# Side-chain changes in a minibinder against a bacterial CRM domain protein

The target is a bacterial protein containing a CRM domain, a fold known for binding RNA. The site is mostly helical, with small and hydrophobic side chains bordered by charged residues and loops.

Target sequence: MTSASKKPLPPKLTSKQASYLRGLAHSLDPVVRLGKGGITDGALAEVARALEAHELIKVRLEREADIETSELTEAAQSIGAAVAGHVGRVFILYRRHPKKPKIELPRAAKASAP

Starting binder, 84 residues: SELAEAALLALEYFIDYRSQNPVSARAARFMARLLRRYRPSTEELRERYRRKYRRLERELRRARDPEKRAAIRIVMAAIEEVLR

Backbone model:
Amino acid sequence: MTSASKKPLPPKLTSKQASYLRGLAHSLDPVVRLGKGGITDGALAEVARALEAHELIKVRLEREADIETSELTEAAQSIGAAVAGHVGRVFILYRRHPKKPKIELPRAAKASAP
Amino acid sequence: SELAEAALLALEYFIDYRSQNPVSARAARFMARLLRRYRPSTEELRERYRRKYRRLERELRRARDPEKRAAIRIVMAAIEEVLR
Repeated sequence: MTSASKKPLPPKLTSKQASYLRGLAHSLDPVVRLGKGGITDGALAEVARALEAHELIKVRLEREADIETSELTEAAQSIGAAVAGHVGRVFILYRRHPKKPKIELPRAAKASAP
Repeated sequence: SELAEAALLALEYFIDYRSQNPVSARAARFMARLLRRYRPSTEELRERYRRKYRRLERELRRARDPEKRAAIRIVMAAIEEVLR
């Protein structure tokens, strides 16, 4: 009944896919900033809404944010998002829309030639 | 509210993600916080939450790893609270 294109979403990005997303994200401005309060409920909700609208976003950790990469990664995972990477304190998050994807990821690399 | 629909969607993403990848209790706590903040406002949304709860119940019965069980229980507790 359901088509494979709808689910399952790939929760783990290949290195090629992450690199592709980082390239696409280059020109984006951060849509969410995390400060002294850390990963607040409001901030997490904003991230989820932004991912639903755009699939690919940047989140900036302000200098006063005492947030470890693992904590941010877990927060992203809590809403089904993957971290494609970061540049300094700006993290690149991705979550494929299940019905209206806008970004087509490069497929996983085929088996390597000998 | 529309945020409640977004929270439910995030829950659906989370359940699918963790069916294929382990998650920590901390990741589950982030999900739980979101659910408690943006509670379902319609009976249609509440029924969708009940279906996710039943999915998690089945997974809990199969789970043996204490950390996995803890993560599932954290989210189930949040759903119980928002449904009353």

All structures here are computer models, and all binding outcomes are predicted from them rather than measured. Each mutant is made from, and compared with, the reference: the best design so far.

## Arg26→Ala + Phe30→Arg + Arg33→Glu

Is this mutant predicted to be the better binder?

Result: No, it is predicted to be far worse. In the reference's helix 2, Arg26 and Arg33 form salt bridges with target Glu74 and Asp41, while Phe30 lies against target Ile39, Leu44 and Ala75. The mutant cannot be placed reliably. Removing both bridges and putting charge on a hydrophobic patch could each contribute.

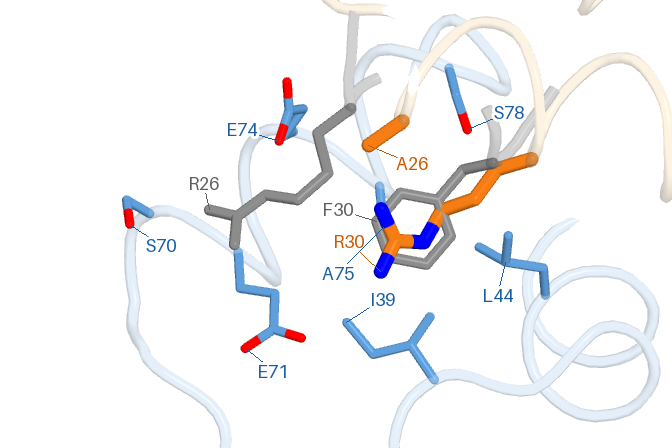
Phe30→Arg and Arg26→Ala near target Ile39, Leu44 and Glu74, with old side chains gray, new ones orange and target residues blue. Only one of the repeated predictions is pictured each time, with dashes for its possible hydrogen bonds; the text follows the consensus of the predictions, so the two can differ.

## Ala10→Val + Phe30→Ile + Arg37→Met

Weaker or stronger: the binder with these changes?

Result: Much weaker, by prediction, with no dependable binding geometry. Binder Ala10 normally meets target Ile79, and binder Arg37 meets target Asp41. Crowding by valine, the lost charge or the missing Phe30 ring might be responsible.

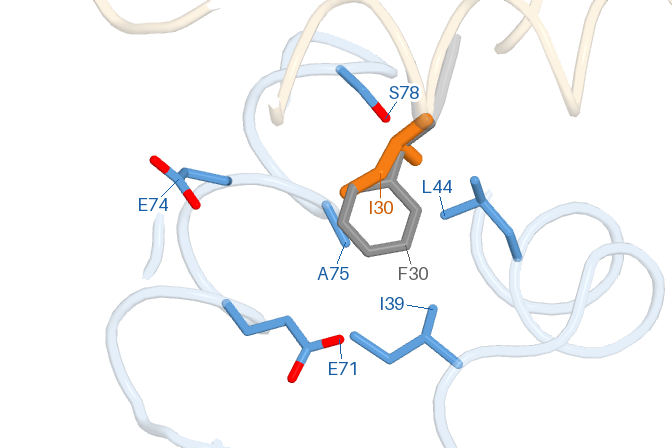
Phe30→Ile, overlaid on the reference pose, near target Ile39, Leu44 and Ala75.

## Tyr13→Phe + Arg26→Glu + Phe30→Leu

Would this mutant be preferred over the reference?

Result: No, the reference is expected to bind far better. Its Tyr13, in helix 1, rests on target Arg95 and Pro98. Phenylalanine keeps that ring, but binder Glu26 may repel target Glu71 and Glu74, and Leu30 offers less surface. The mutant's placement is too uncertain to confirm either idea.

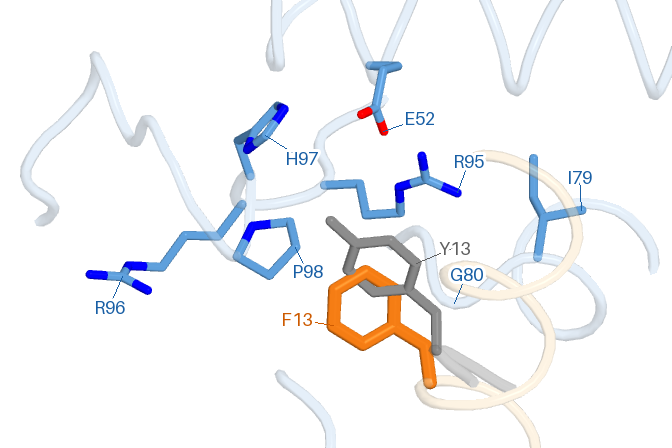
Tyr13→Phe near target Glu52, Arg95 and Pro98.

## Phe14→Met + Phe30→Leu + Met31→Ile

Is this mutant a gain or a loss for binding, in your view?

Result: Seemingly a large loss, and the prediction yields no convincing complex. Binder Phe14 and Met31 both touch target Ser78 in the reference. All three replacements stay hydrophobic, suggesting that shape matters too.

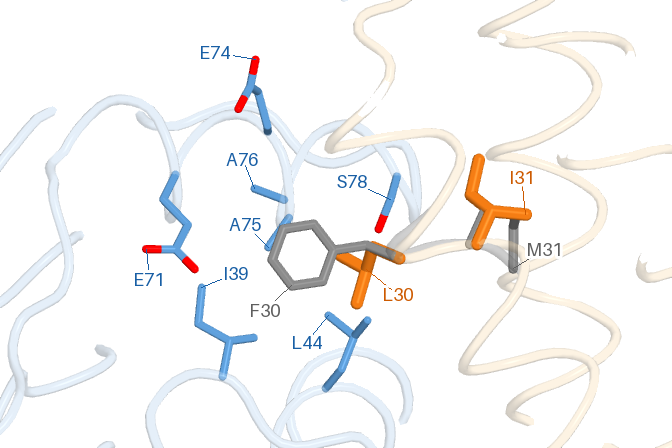
Phe30→Leu and Met31→Ile, overlaid on the reference pose, near target Leu44, Ala75 and Ser78.

## Met31→Gln

True or false: this change strengthens binding.

Result: False; predicted binding gets much weaker. The glutamine still touches target Ser78 and adds a hydrogen bond to its backbone. However, binder Leu9, Tyr17 and Leu34 lose contact with target Glu52, Gln77 and Ala45, respectively. The local bond may come at the expense of the wider fit.

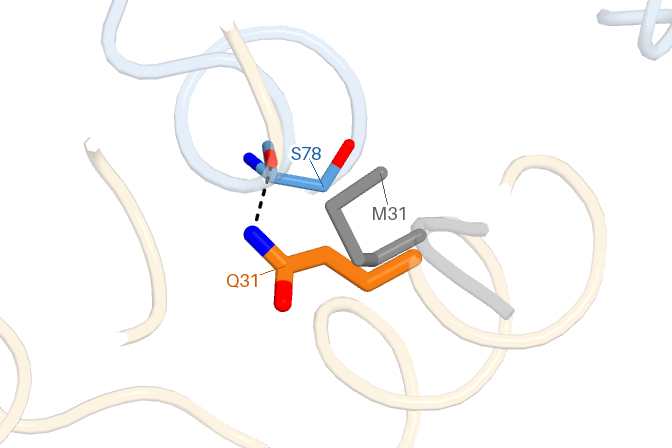
Met31→Gln beside target Ser78.

## Ala27→Gly

How does this mutant fare against the reference?

Result: It fares far worse in the model, finding no clear position. Binder Ala27 sits against target Glu74. Glycine removes the contacting methyl group and may also loosen helix 2.

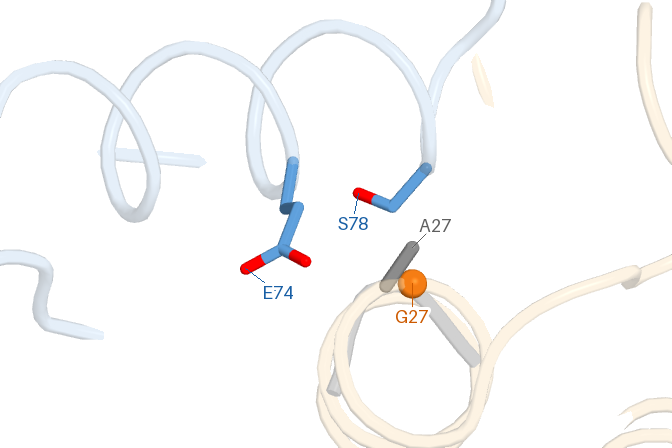
Ala27→Gly, overlaid on the reference pose, near target Glu74 and Ser78.

## Leu3→Ile + Tyr17→Trp + Ser24→Glu

Is the binder predicted to be better with these changes?

Result: No, it is predicted to be far worse, and its pose is uncertain. In the reference, Leu3 makes no consistent contact, Tyr17 touches target Pro11 and Gln77, and loop residue Ser24 hydrogen-bonds to target Glu74. Glutamate could turn that bond into repulsion, and tryptophan may fit poorly.

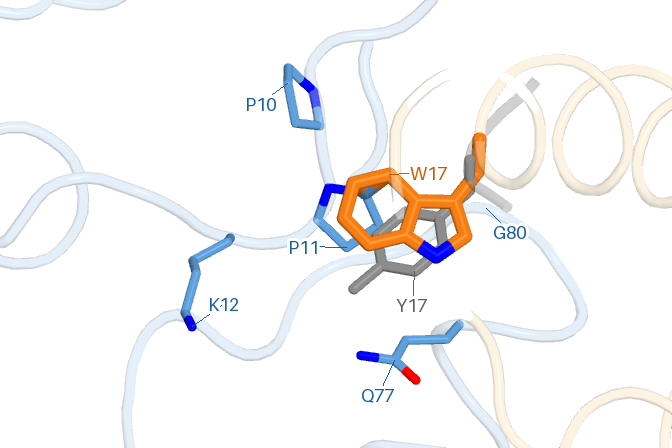
Tyr17→Trp near target Pro11, Gln77 and Gly80.

## Ala6→Leu

Weaker or stronger: the binder with Ala6→Leu?

Result: Much stronger, as computed. Binder Ala6, in helix 1, only grazes target Arg49, whereas leucine reaches target Ala45, Ala48 and Arg49. It probably helps by covering two alanine methyl groups and the arginine's hydrocarbon stem. This mutant becomes the reference.

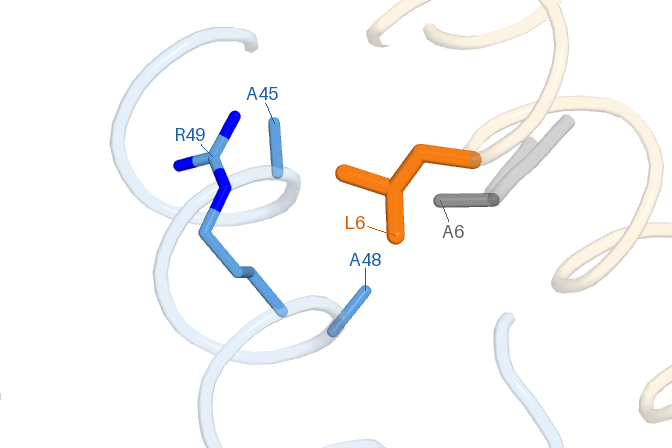
Ala6→Leu near target Ala45, Ala48 and Arg49.

## Met31→Gln, with Leu6 present

Would this mutant be preferred over the new reference?

Result: No, the reference is predicted to bind far better. Binder Met31 rests on target Ser78, but with glutamine there is no trustworthy complex to explain the loss. Leu6 does not rescue this change.

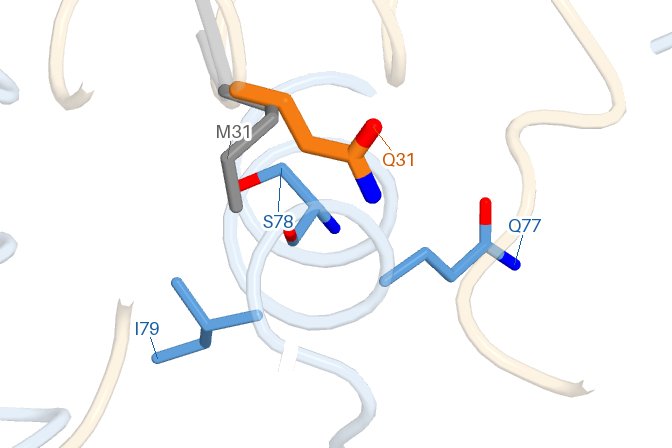
Met31→Gln, overlaid on the reference pose, near target Gln77, Ser78 and Ile79.

## Gln20→Asn + Asn21→His + Phe30→Trp

Would you call this mutant a gain or a loss?

Result: Seemingly a large loss in predicted binding, with no settled pose. The reference's Gln20 and Asn21 touch target Pro11, the asparagine also hydrogen-bonding to its backbone. The changes may disturb these contacts, or tryptophan may be too bulky for the patch around target Leu44.

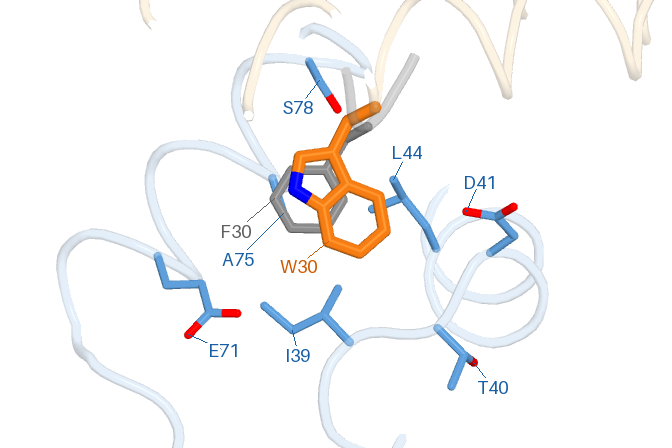
Phe30→Trp near target Ile39, Leu44 and Ala75.

## Leu3→Phe + Arg26→Ala + Glu67→Gln

True or false: these changes strengthen binding.

Result: False; modelled binding gets much weaker and the placement becomes unreliable. In the reference, Leu3 just brushes target Arg49, and Glu67, in helix 4, has no regular target partner. Arg26→Ala is the likeliest cause, since it removes a hydrogen bond to target Ser70 and the salt bridge to target Glu74, but it is not tested alone.

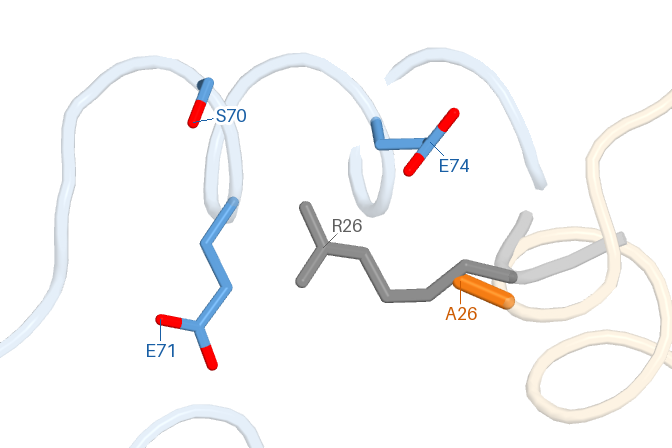
Arg26→Ala near target Ser70, Glu71 and Glu74.

## Leu6→Ala + Tyr13→Asn + Met31→Gln

How does this combination compare with the reference?

Result: It is predicted to fare far worse, without a well-defined complex. Besides changing Leu6 and Met31, it removes binder Tyr13, which in this reference hydrogen-bonds to target Glu52 and lies on target Arg95 and Pro98. Asparagine is probably too short to do both.

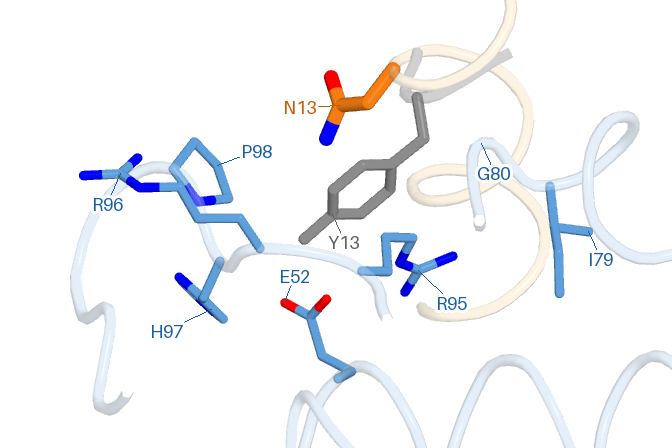
Tyr13→Asn, overlaid on the reference pose, near target Glu52, Arg95 and Pro98.

## Phe30→Ile

Is this single mutant predicted to be the better binder?

Result: No, it is predicted to be far worse. Binder Phe30 spans target Ile39, Leu44, Glu71 and Ala75, while isoleucine reaches only target Ala75 and Ser78. Binder Arg26 also loses its bond to target Ser70, and binder Leu34 leaves target Ala45. The ring's reach appears to matter.

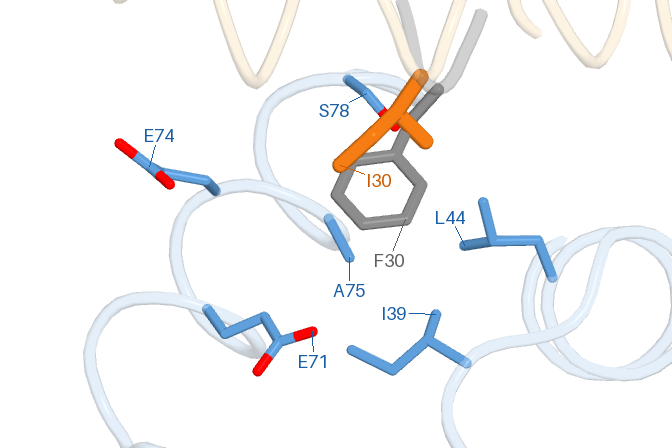
Phe30→Ile near target Ile39, Leu44, Ala75 and Ser78.

## Leu6→Gln + Gln20→Glu + Phe30→Tyr

Weaker or stronger: the binder with this combination?

Result: Much weaker, in the prediction. Binder Gln6 hydrogen-bonds to target Glu52 but gives up target Ala45 and Ala48. Binder Tyr13 trades its own bond to that glutamate for one to the backbone of target Arg96, and binder Glu20 slips off target Pro11. Binder Tyr30 keeps the ring's contacts and adds a hydrogen bond to target Glu71. Lost packing may outweigh the new bonds, though no single change can be blamed.

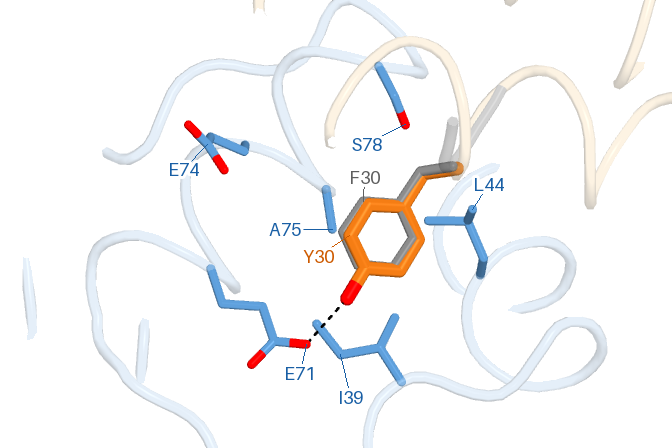
Phe30→Tyr near target Ile39, Leu44 and Glu71.

## Leu6→Trp

Would this mutant be preferred for engaging the target?

Result: No, the reference is computed to bind far better, and the mutant has no reliable pose. Tryptophan's rigid double ring is probably too large for the space leucine occupies against target Ala45, Ala48 and Arg49.

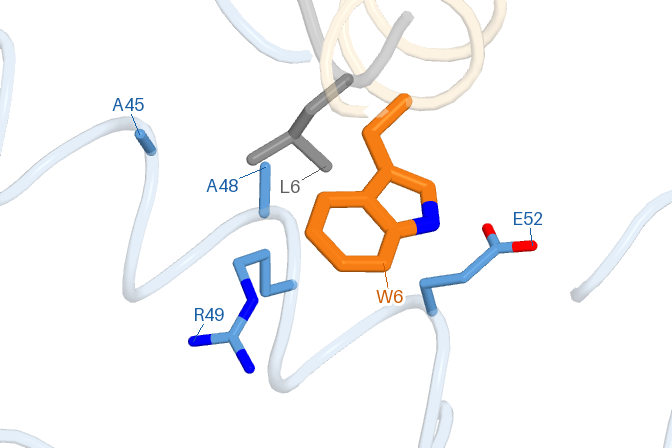
Leu6→Trp near target Ala45, Ala48, Arg49 and Glu52.

## Leu6→Ala + Leu9→Asn + Met31→Gln

Is this combination a gain or a loss, in your view?

Result: Seemingly a gain; it is predicted to bind better and becomes the reference. Binder Ala6 keeps target Ala48 and Arg49 but not Ala45, and Asn9 gives up leucine's contact with target Glu52. Binder Gln31 adds a hydrogen bond to the backbone of target Ser78. Binder Glu2 now meets target Arg49, and binder Leu3 meets target Ala45 and Glu46.

Only Leu9→Asn separates this design from the first Met31→Gln mutant, so it makes the difference in that background. With no steady contact of its own, asparagine may act indirectly, letting the start of helix 1 settle closer.

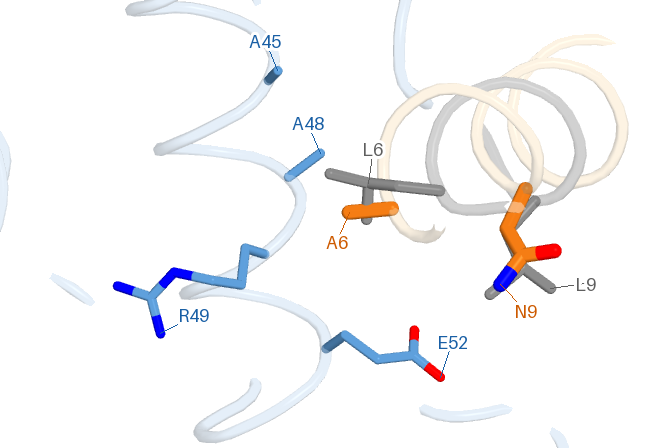
Leu6→Ala and Leu9→Asn near target Ala48, Arg49 and Glu52.

## The final design

The best design is the starting binder with Leu9→Asn + Met31→Gln, and it is predicted to bind far better than the start.

Final sequence: SELAEAALNALEYFIDYRSQNPVSARAARFQARLLRRYRPSTEELRERYRRKYRRLERELRRARDPEKRAAIRIVMAAIEEVLR

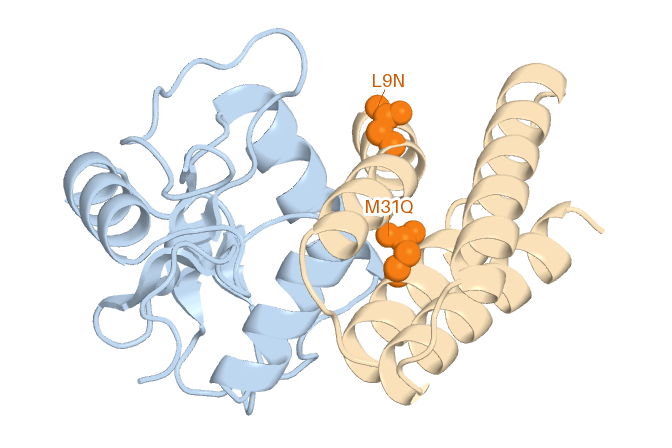
The final complex, target pale blue and binder pale orange, with Leu9→Asn and Met31→Gln as orange spheres.

## What this target wants

On binder helix 2, the predictions favor Phe30 over target Ile39, Leu44 and Ala75, and alanine rather than glycine at position 27. They also support binder Arg26 and Arg33 opposite target Glu74 and Asp41, and binder Tyr13 against target Glu52, Arg95 and Pro98, although these are changed only in combinations.

Binder positions 6, 9 and 31 are best chosen together. Leu6 is favored alongside Leu9 and Met31, but Ala6, Asn9 and Gln31 do better still. The predictions argue against Gln31 while Leu9 remains, tryptophan at position 6 and replacing Phe30. Less directly, they discourage acidic side chains facing the target's Asp41, Glu71 and Glu74.